# Fitting a minibinder to a ThuA-like protein

The target, a ThuA-like domain-containing protein from Streptosporangiales, offers this minibinder a surface built largely from loops and a short helical stretch. Hydrophobic side chains sit beside a cluster of acidic ones, and a second nonpolar patch includes a proline and a tryptophan. Two binder helices cover this surface.

Target sequence: MARNLILSGGLFHDFAATSAALAEVLAEVGVESEITEDIAGALSEPSEVQLITVNALRWQMGQDRFADLRDEWRFTLPSQARTTLLDHLDRGGGLLCMHAASICFDDWQGWPRVLGGCWTWPKSHHPPLGWTGVRVHGKHPVVDGLRDFDVVDEVYSDLDVLPDVEPLASANGQPLMWARPVRRGRVFYDALGHDTRSYDNEVHRTVLQRAALWLLKRPVTITE

Starting binder: NEDKEEVEEIIKELKELAKEIKDEIMEIFLKIIRFLRKKRKKTKSKEEKRKLKRMRKFALRAMFRFLSEVDELALELTELLFELAQ

Computed backbone of the complex, before any changes:
Amino acid sequence: MARNLILSGGLFHDFAATSAALAEVLAEVGVESEITEDIAGALSEPSEVQLITVNALRWQMGQDRFADLRDEWRFTLPSQARTTLLDHLDRGGGLLCMHAASICFDDWQGWPRVLGGCWTWPKSHHPPLGWTGVRVHGKHPVVDGLRDFDVVDEVYSDLDVLPDVEPLASANGQPLMWARPVRRGRVFYDALGHDTRSYDNEVHRTVLQRAALWLLKRPVTITE
Amino acid sequence: NEDKEEVEEIIKELKELAKEIKDEIMEIFLKIIRFLRKKRKKTKSKEEKRKLKRMRKFALRAMFRFLSEVDELALELTELLFELAQ
């Protein structure tokens, strides 16, 4: 049983519900998840988990519209937490990043290099929650043989994506998913997951399960 | 066909309207949150401070619920319109 640490929480999303949905999806492939909203505490010392997941919206809130929320909700990623995340990858650990993770940790310039990109204010944006057609087009074990699918979600647009990232799936011309080696570990980003509905889609569930196995450096197994 | 093109245009306008409504909802609730935060700073009573903190938490949850309701209504209308265009 592989162990996963889900770093959760933040505004504008029901992260308790989406983290629980993700944990259930990954449990089907032998991943046991622990969910915490205390990101700084959880990353204050090394963990022996094989997978870390960021399913959160935790950032500096430097934009003027959020000024009155900063006193309670501003998040600064501690230096030790940055070290813990990098050490995890140096030990060959996997890092799964969902949806708002591209907005997270904007006080750390290393985060976009780990993730493969980031949300950039004010350029990045999204339409309201709605039906989105996802085109599956990448060449990677995680998506091999999977079809295009429709899902209700908030699709992020105009993310800053590193030049060598090769998207595995897209919607409205926007990259949604990618896989990359980082240090001795692996990172997978999935831009879907605003609420629990996208976790009910069978193709998306398969992607997440295969991504978890790939992140753990295990054979990607087609689910029966 | 003309029905499909008309529906797609209506859906586009509906999405634009939903975005505008959500921006207004957020603006109003952030003003409420700011007012409650300022009042809490000026209050000396521990009992009143706790009340104001609870009110701020409620206002934040209410904002999220209003934003979600706009999304749900727009989504439901979009689905109905697609059914009519089939």

All structures and binding outcomes here are predictions, with no experimental measurements behind them. Each variant modifies the working design, meaning the best one so far.

## 1. D23E+R37K

What D23E+R37K does, basically, is boost predicted binding. On binder helix 1, Asp23 only grazes target Arg65, whereas the longer Glu23 forms a salt bridge with it. Lys37 keeps the arginine's bridge to target Asp68, packs against that residue and adds a bridge to target Asp71. Better charge pairing at either site could explain the gain, and both changes carry forward.

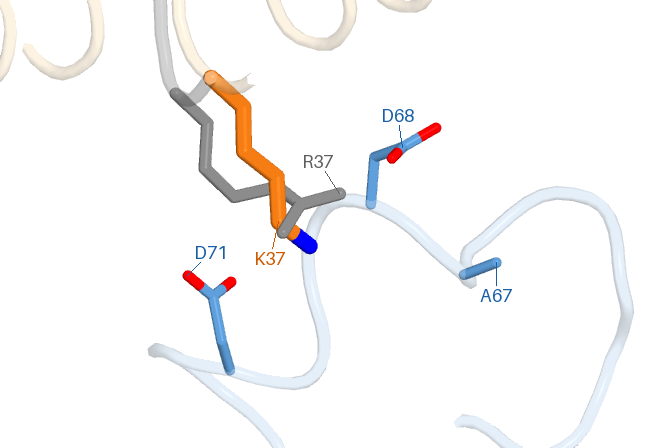
R37K beside target Asp68 and Asp71, with the old side chain gray, the new one orange and target residues blue. In every panel, a dashed line is a polar contact in that particular model; only those that persist from model to model count as bonds in the text.

## 2. E23T+L75R+E79A

The likely effect of E23T+L75R+E79A is that modelled binding gets much weaker. No reliable bound arrangement emerges. In the working design, Glu23 pairs with target Arg65, while Leu75 and Glu79 on helix 2 meet target Val152 and Trp131. Removing a salt bridge while placing a positive charge by a nonpolar patch is plausibly costly.

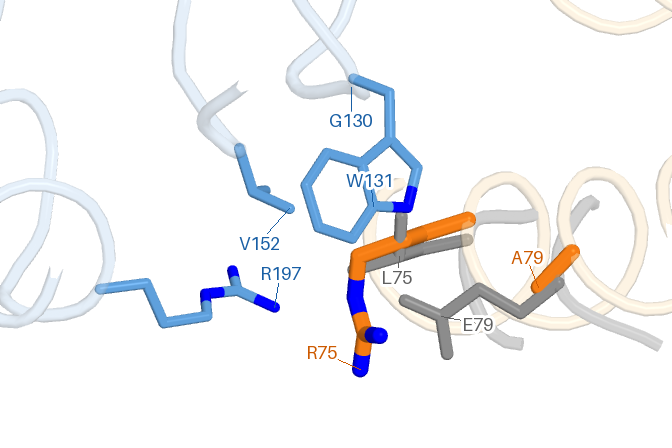
L75R and E79A near target Trp131, Val152 and Arg197.

## 3. M26R+L60A+L75F

As I read the prediction, M26R+L60A+L75F is a large loss for binding. The binder's placement becomes uncertain. Its Met26 normally rests on target Phe12 and Arg65, Leu60 on Leu11 and Trp73, and Leu75 on Val152. Added charge, lost bulk and a bigger ring could each upset that packing.

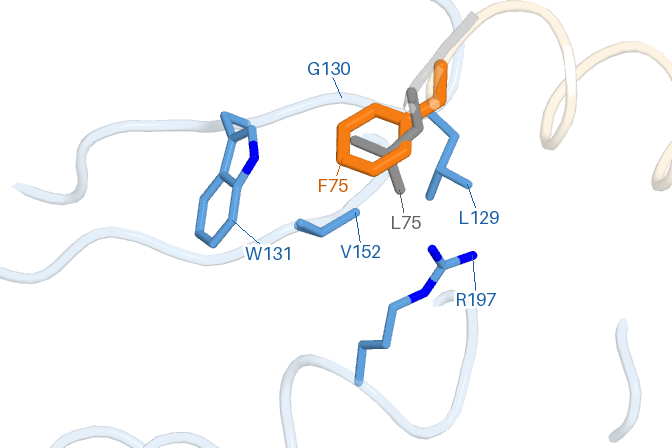
L75F amid target Leu129, Trp131 and Val152.

## 4. L30R+M63I

Under L30R+M63I, the interface is expected to become much weaker. The new contacts cannot be trusted, but the old ones offer clues. Binder Leu30 lies against target Arg65 and Leu69, an awkward setting for another positive charge. Branched isoleucine may also fit target Phe12 less well than flexible Met63 does.

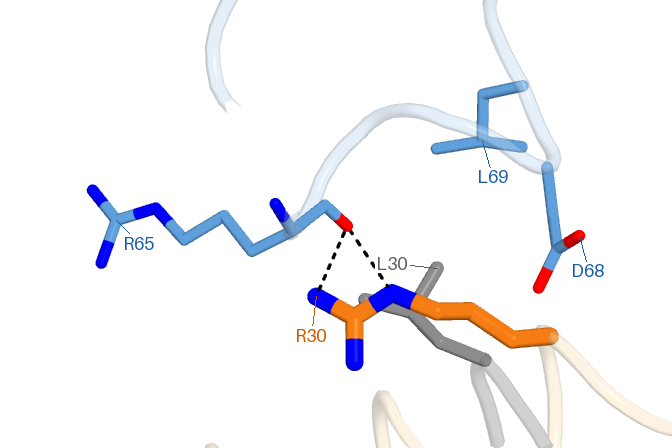
L30R beside target Arg65, Asp68 and Leu69.

## 5. E27D+K37N+E79N

E27D+K37N+E79N is a predicted gain for binding. Binder Asp27 forms a salt bridge with target Arg65, where Glu27 had no steady partner. Asn37 trades lysine's bridges for a hydrogen bond to the target's Asp68 backbone, and binder Arg40 picks up target Asp71. Asn79 keeps the hydrogen bond to target Trp131 without the packing, and binder Leu60 leaves target Leu11. The three changes share the credit and enter the working design.

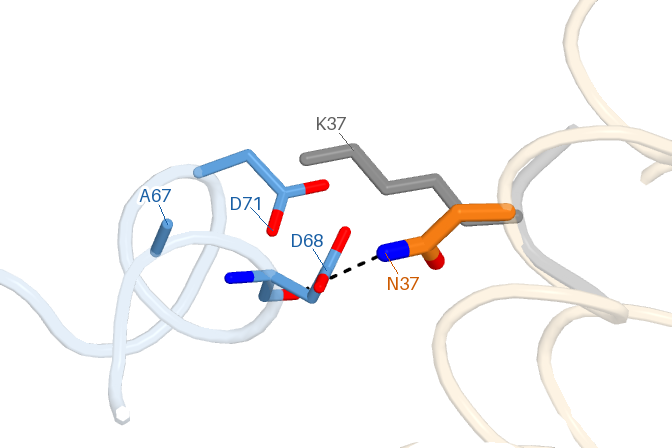
K37N next to target Asp68 and Asp71.

## 6. L17I+F64I+F82R

What L17I+F64I+F82R does, basically, is leave modelled binding about as it was. Binder Ile64 keeps target Phe12 but loses His13, Ile17 stays off the interface, and Arg82 just brushes target Trp131. New contacts elsewhere, with target Phe66 and Asp68, may compensate. The changes are not kept.

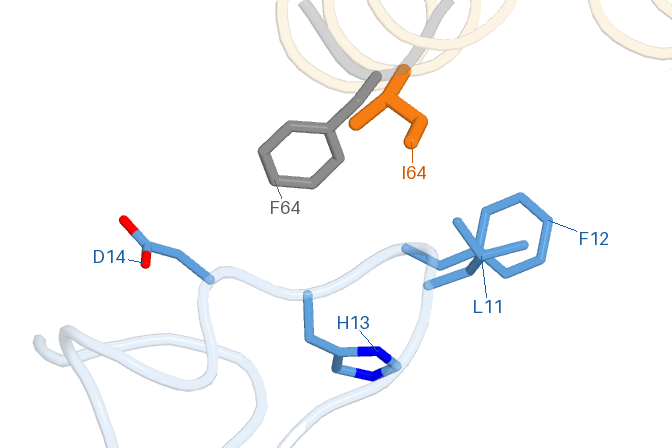
F64I by target Phe12 and His13.

## 7. R56E+F64Q+D71W

The predicted effect of R56E+F64Q+D71W is that binding gets much weaker. No convincing complex forms. Binder Arg56 normally pairs with target Asp71 and Glu72, so reversing its charge probably brings repulsion. The variant also puts polar glutamine where Phe64 met target Phe12 and His13, and bulky tryptophan where the binder's own Asp71 met target Leu129.

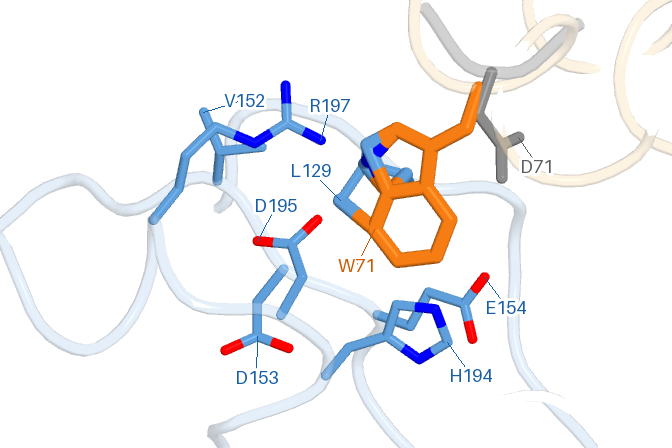
D71W near target Leu129, Glu154 and Arg197.

## 8. T43E+S68E

As I read the prediction, T43E+S68E is a non-event for binding. Neither binder position, 43 in a loop or 68 on helix 2, holds a steady target contact before or after. Binder Leu60 regains target Leu11, but the working design stands.

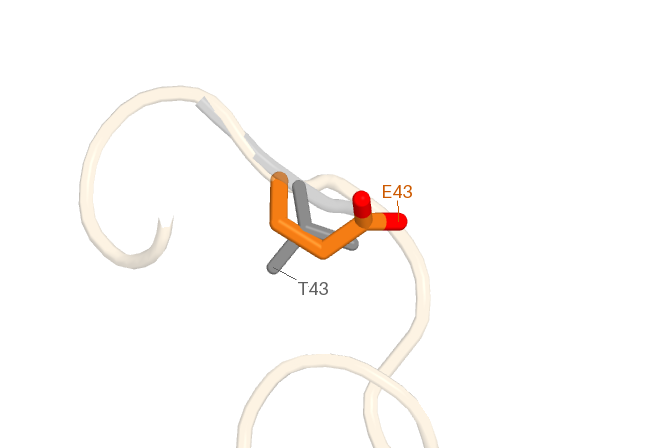
T43E, with no target residue close enough to draw.

## 9. K19F+F82Y

Under K19F+F82Y, the modelled interface becomes neither stronger nor weaker. Binder Phe19 leans on target Pro128 just as lysine did, suggesting that either a ring or lysine's carbon chain serves. Position 82 remains unengaged, and neither change is kept.

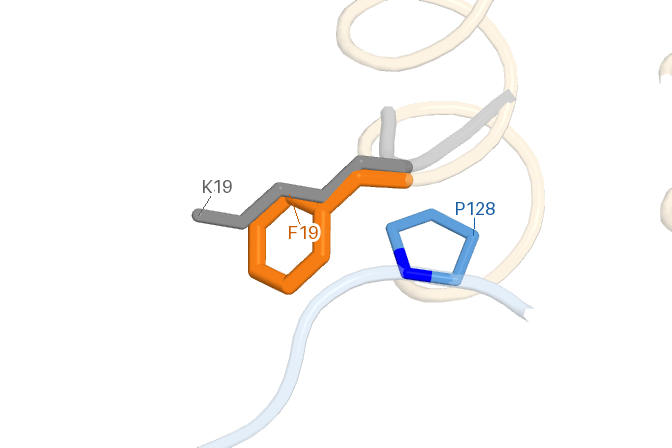
K19F beside target Pro128.

## 10. D27E+R56E+L60F

D27E+R56E+L60F is a large predicted loss for binding. Binder Glu27 drops the bridge to target Arg65, and Glu56 faces a like charge on target Glu72 where arginine had salt bridges. Phe60 touches target Leu11 instead of Leu69 and Trp73. Both charge pairing and hydrophobic fit appear to suffer.

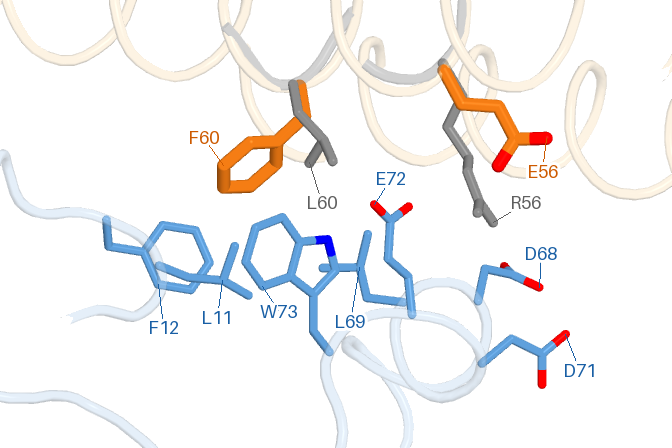
L60F and R56E near target Leu11, Leu69, Glu72 and Trp73.

## 11. R56H+L75Y

What R56H+L75Y does, basically, is sharply reduce predicted binding. Binder His56, shorter than arginine and mostly neutral, offers a hydrogen bond to target Glu72 in place of salt bridges. Binder Arg40 also lets go of target Asp71. Tyr75 still covers target Trp131 and Val152, so lost charge pairing is the more visible explanation, though tyrosine may contribute.

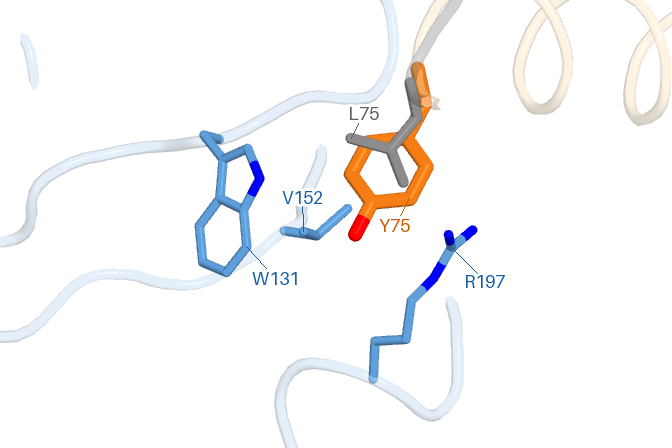
L75Y beside target Trp131 and Val152.

## 12. K22L+R34A+D71I

The expected effect of K22L+R34A+D71I is that binding gets far weaker. The binder finds no dependable position. The changes remove salt bridges from binder Lys22 to target Glu154 and from Arg34 to target Asp68, and alter the side chain against target Leu129. Their separate costs cannot be untangled here.

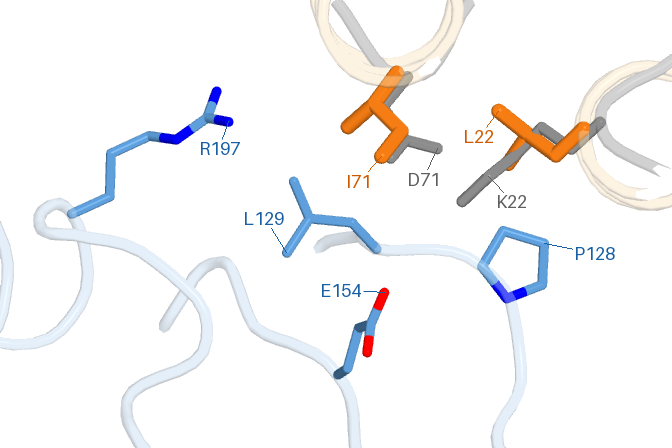
D71I and K22L near target Pro128, Leu129 and Glu154.

## 13. E23Q+N79M

The way I see it, E23Q+N79M is a large loss for computed binding. Neutral Gln23 scarcely reaches target Arg65, which loses its bridge to Glu23 and its contacts with binder Asp27 and Leu30. Met79 only skims target Trp131, without asparagine's hydrogen bond. Both target residues seem to prefer their earlier polar partners.

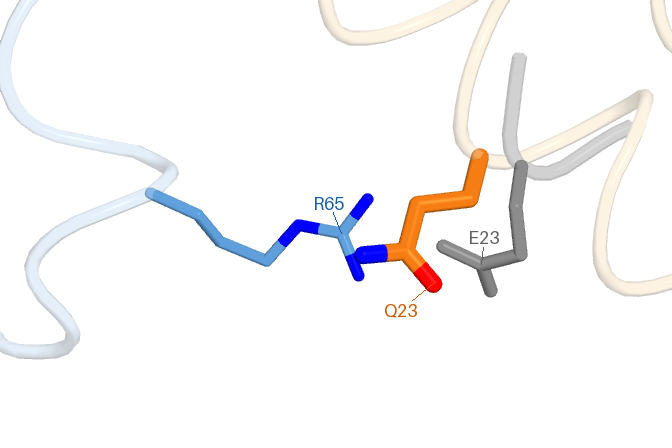
E23Q next to target Arg65.

## 14. E23Y+F64M+L75N

Under E23Y+F64M+L75N, the interface is predicted to become much weaker. The complex is too uncertain to show new contacts. The binder gives up an acid at target Arg65, a ring at Phe12 and His13, and a nonpolar side chain at Trp131 and Val152. Any of these could contribute.

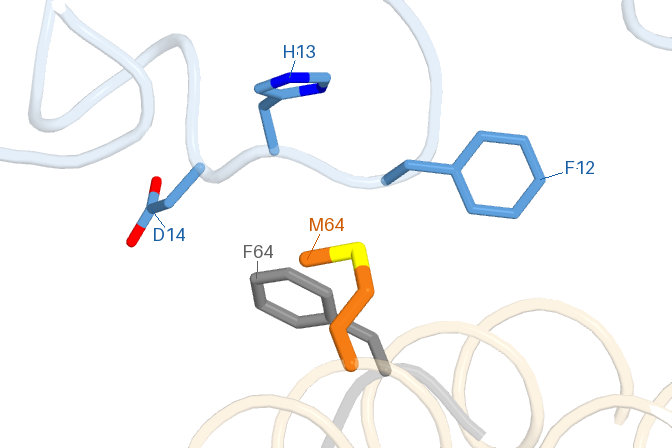
F64M by target Phe12, His13 and Asp14.

## 15. R56K+F64W+D71N

R56K+F64W+D71N is a large loss for modelled binding. Binder Lys56 retains the bridge to target Glu72, but target Asp71 loses its bridges to binder positions 56 and 40. Trp64 keeps target Phe12 while swapping His13 for Asp14, and Asn71 stays against target Leu129. Packing also thins at target Leu69 and Trp131. Preserving a positive charge and an aromatic ring is apparently not enough.

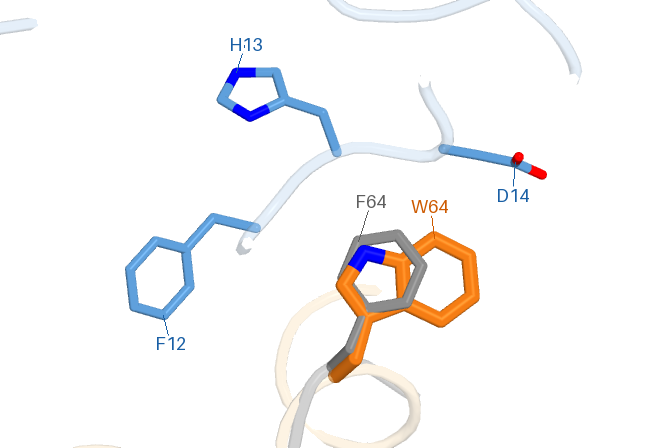
F64W alongside target Phe12, His13 and Asp14.

## 16. K22Q+I32K+A74L

What K22Q+I32K+A74L does, basically, is boost expected binding. On helix 2, Leu74 reaches target Pro128, where alanine made no steady contact. Gln22 surrenders the bridge to target Glu154 and merely grazes Pro128, while position 32 stays off the interface. Binder Lys19 gains a hydrogen bond to the target's His126 backbone. The new contacts plausibly outweigh the lost bridge, and all three changes carry forward.

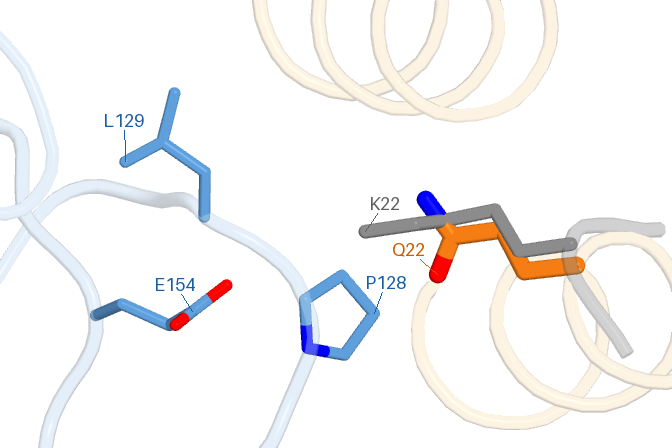
K22Q near target Pro128, Leu129 and Glu154.

## 17. N37K+F64I+D71N

The likely effect of N37K+F64I+D71N is that computed binding stays about the same. Binder Lys37 exchanges a backbone hydrogen bond for bridges to target Asp68 and Asp71, while Ile64 loses target His13. Asn71 keeps its hold on target Leu129 and removes a like charge near Glu154. Gains and losses may cancel, and the working design stands.

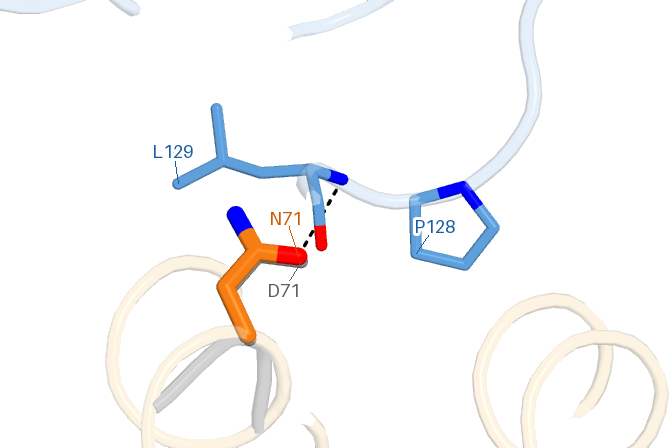
D71N beside target Pro128 and Leu129.

## What this target wants

The best design is variant 16, which differs from the start by K22Q+D23E+E27D+I32K+R37N+A74L+E79N. It is predicted to bind far better than the starting binder, with a confidently modelled interface.

Final binder: NEDKEEVEEIIKELKELAKEIQEEIMDIFLKKIRFLNKKRKKTKSKEEKRKLKRMRKFALRAMFRFLSEVDELLLELTNLLFELAQ

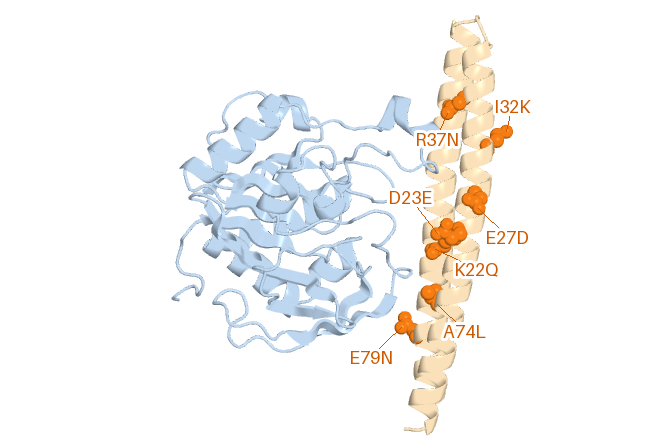
The final complex, with the target pale blue, the binder pale orange and side chains that differ from the start as orange spheres.

The predictions favor a hydrophobic core, with binder Met26, Met63 and Phe64 on target Phe12, and binder Leu30, Ile33 and Leu60 around target Leu69. Isoleucine appears tolerable at 64. Leucines at binder positions 74 and 75 extend the packing to target Pro128, Trp131 and Val152.

Around that core, they favor acids at binder positions 23 and 27 for target Arg65, and arginines at 34 and 56 for target Asp68, Asp71 and Glu72. Binder position 37 accepts asparagine or lysine, 71 a small polar side chain against target Leu129, and 79 a hydrogen-bond partner for target Trp131.

Because the changes come in groups, blame for any single one is an inference. Still, the predictions argue against putting arginine at binder positions 26, 30 or 75, removing the acid at 23, or replacing Arg56, Leu60 or Leu75.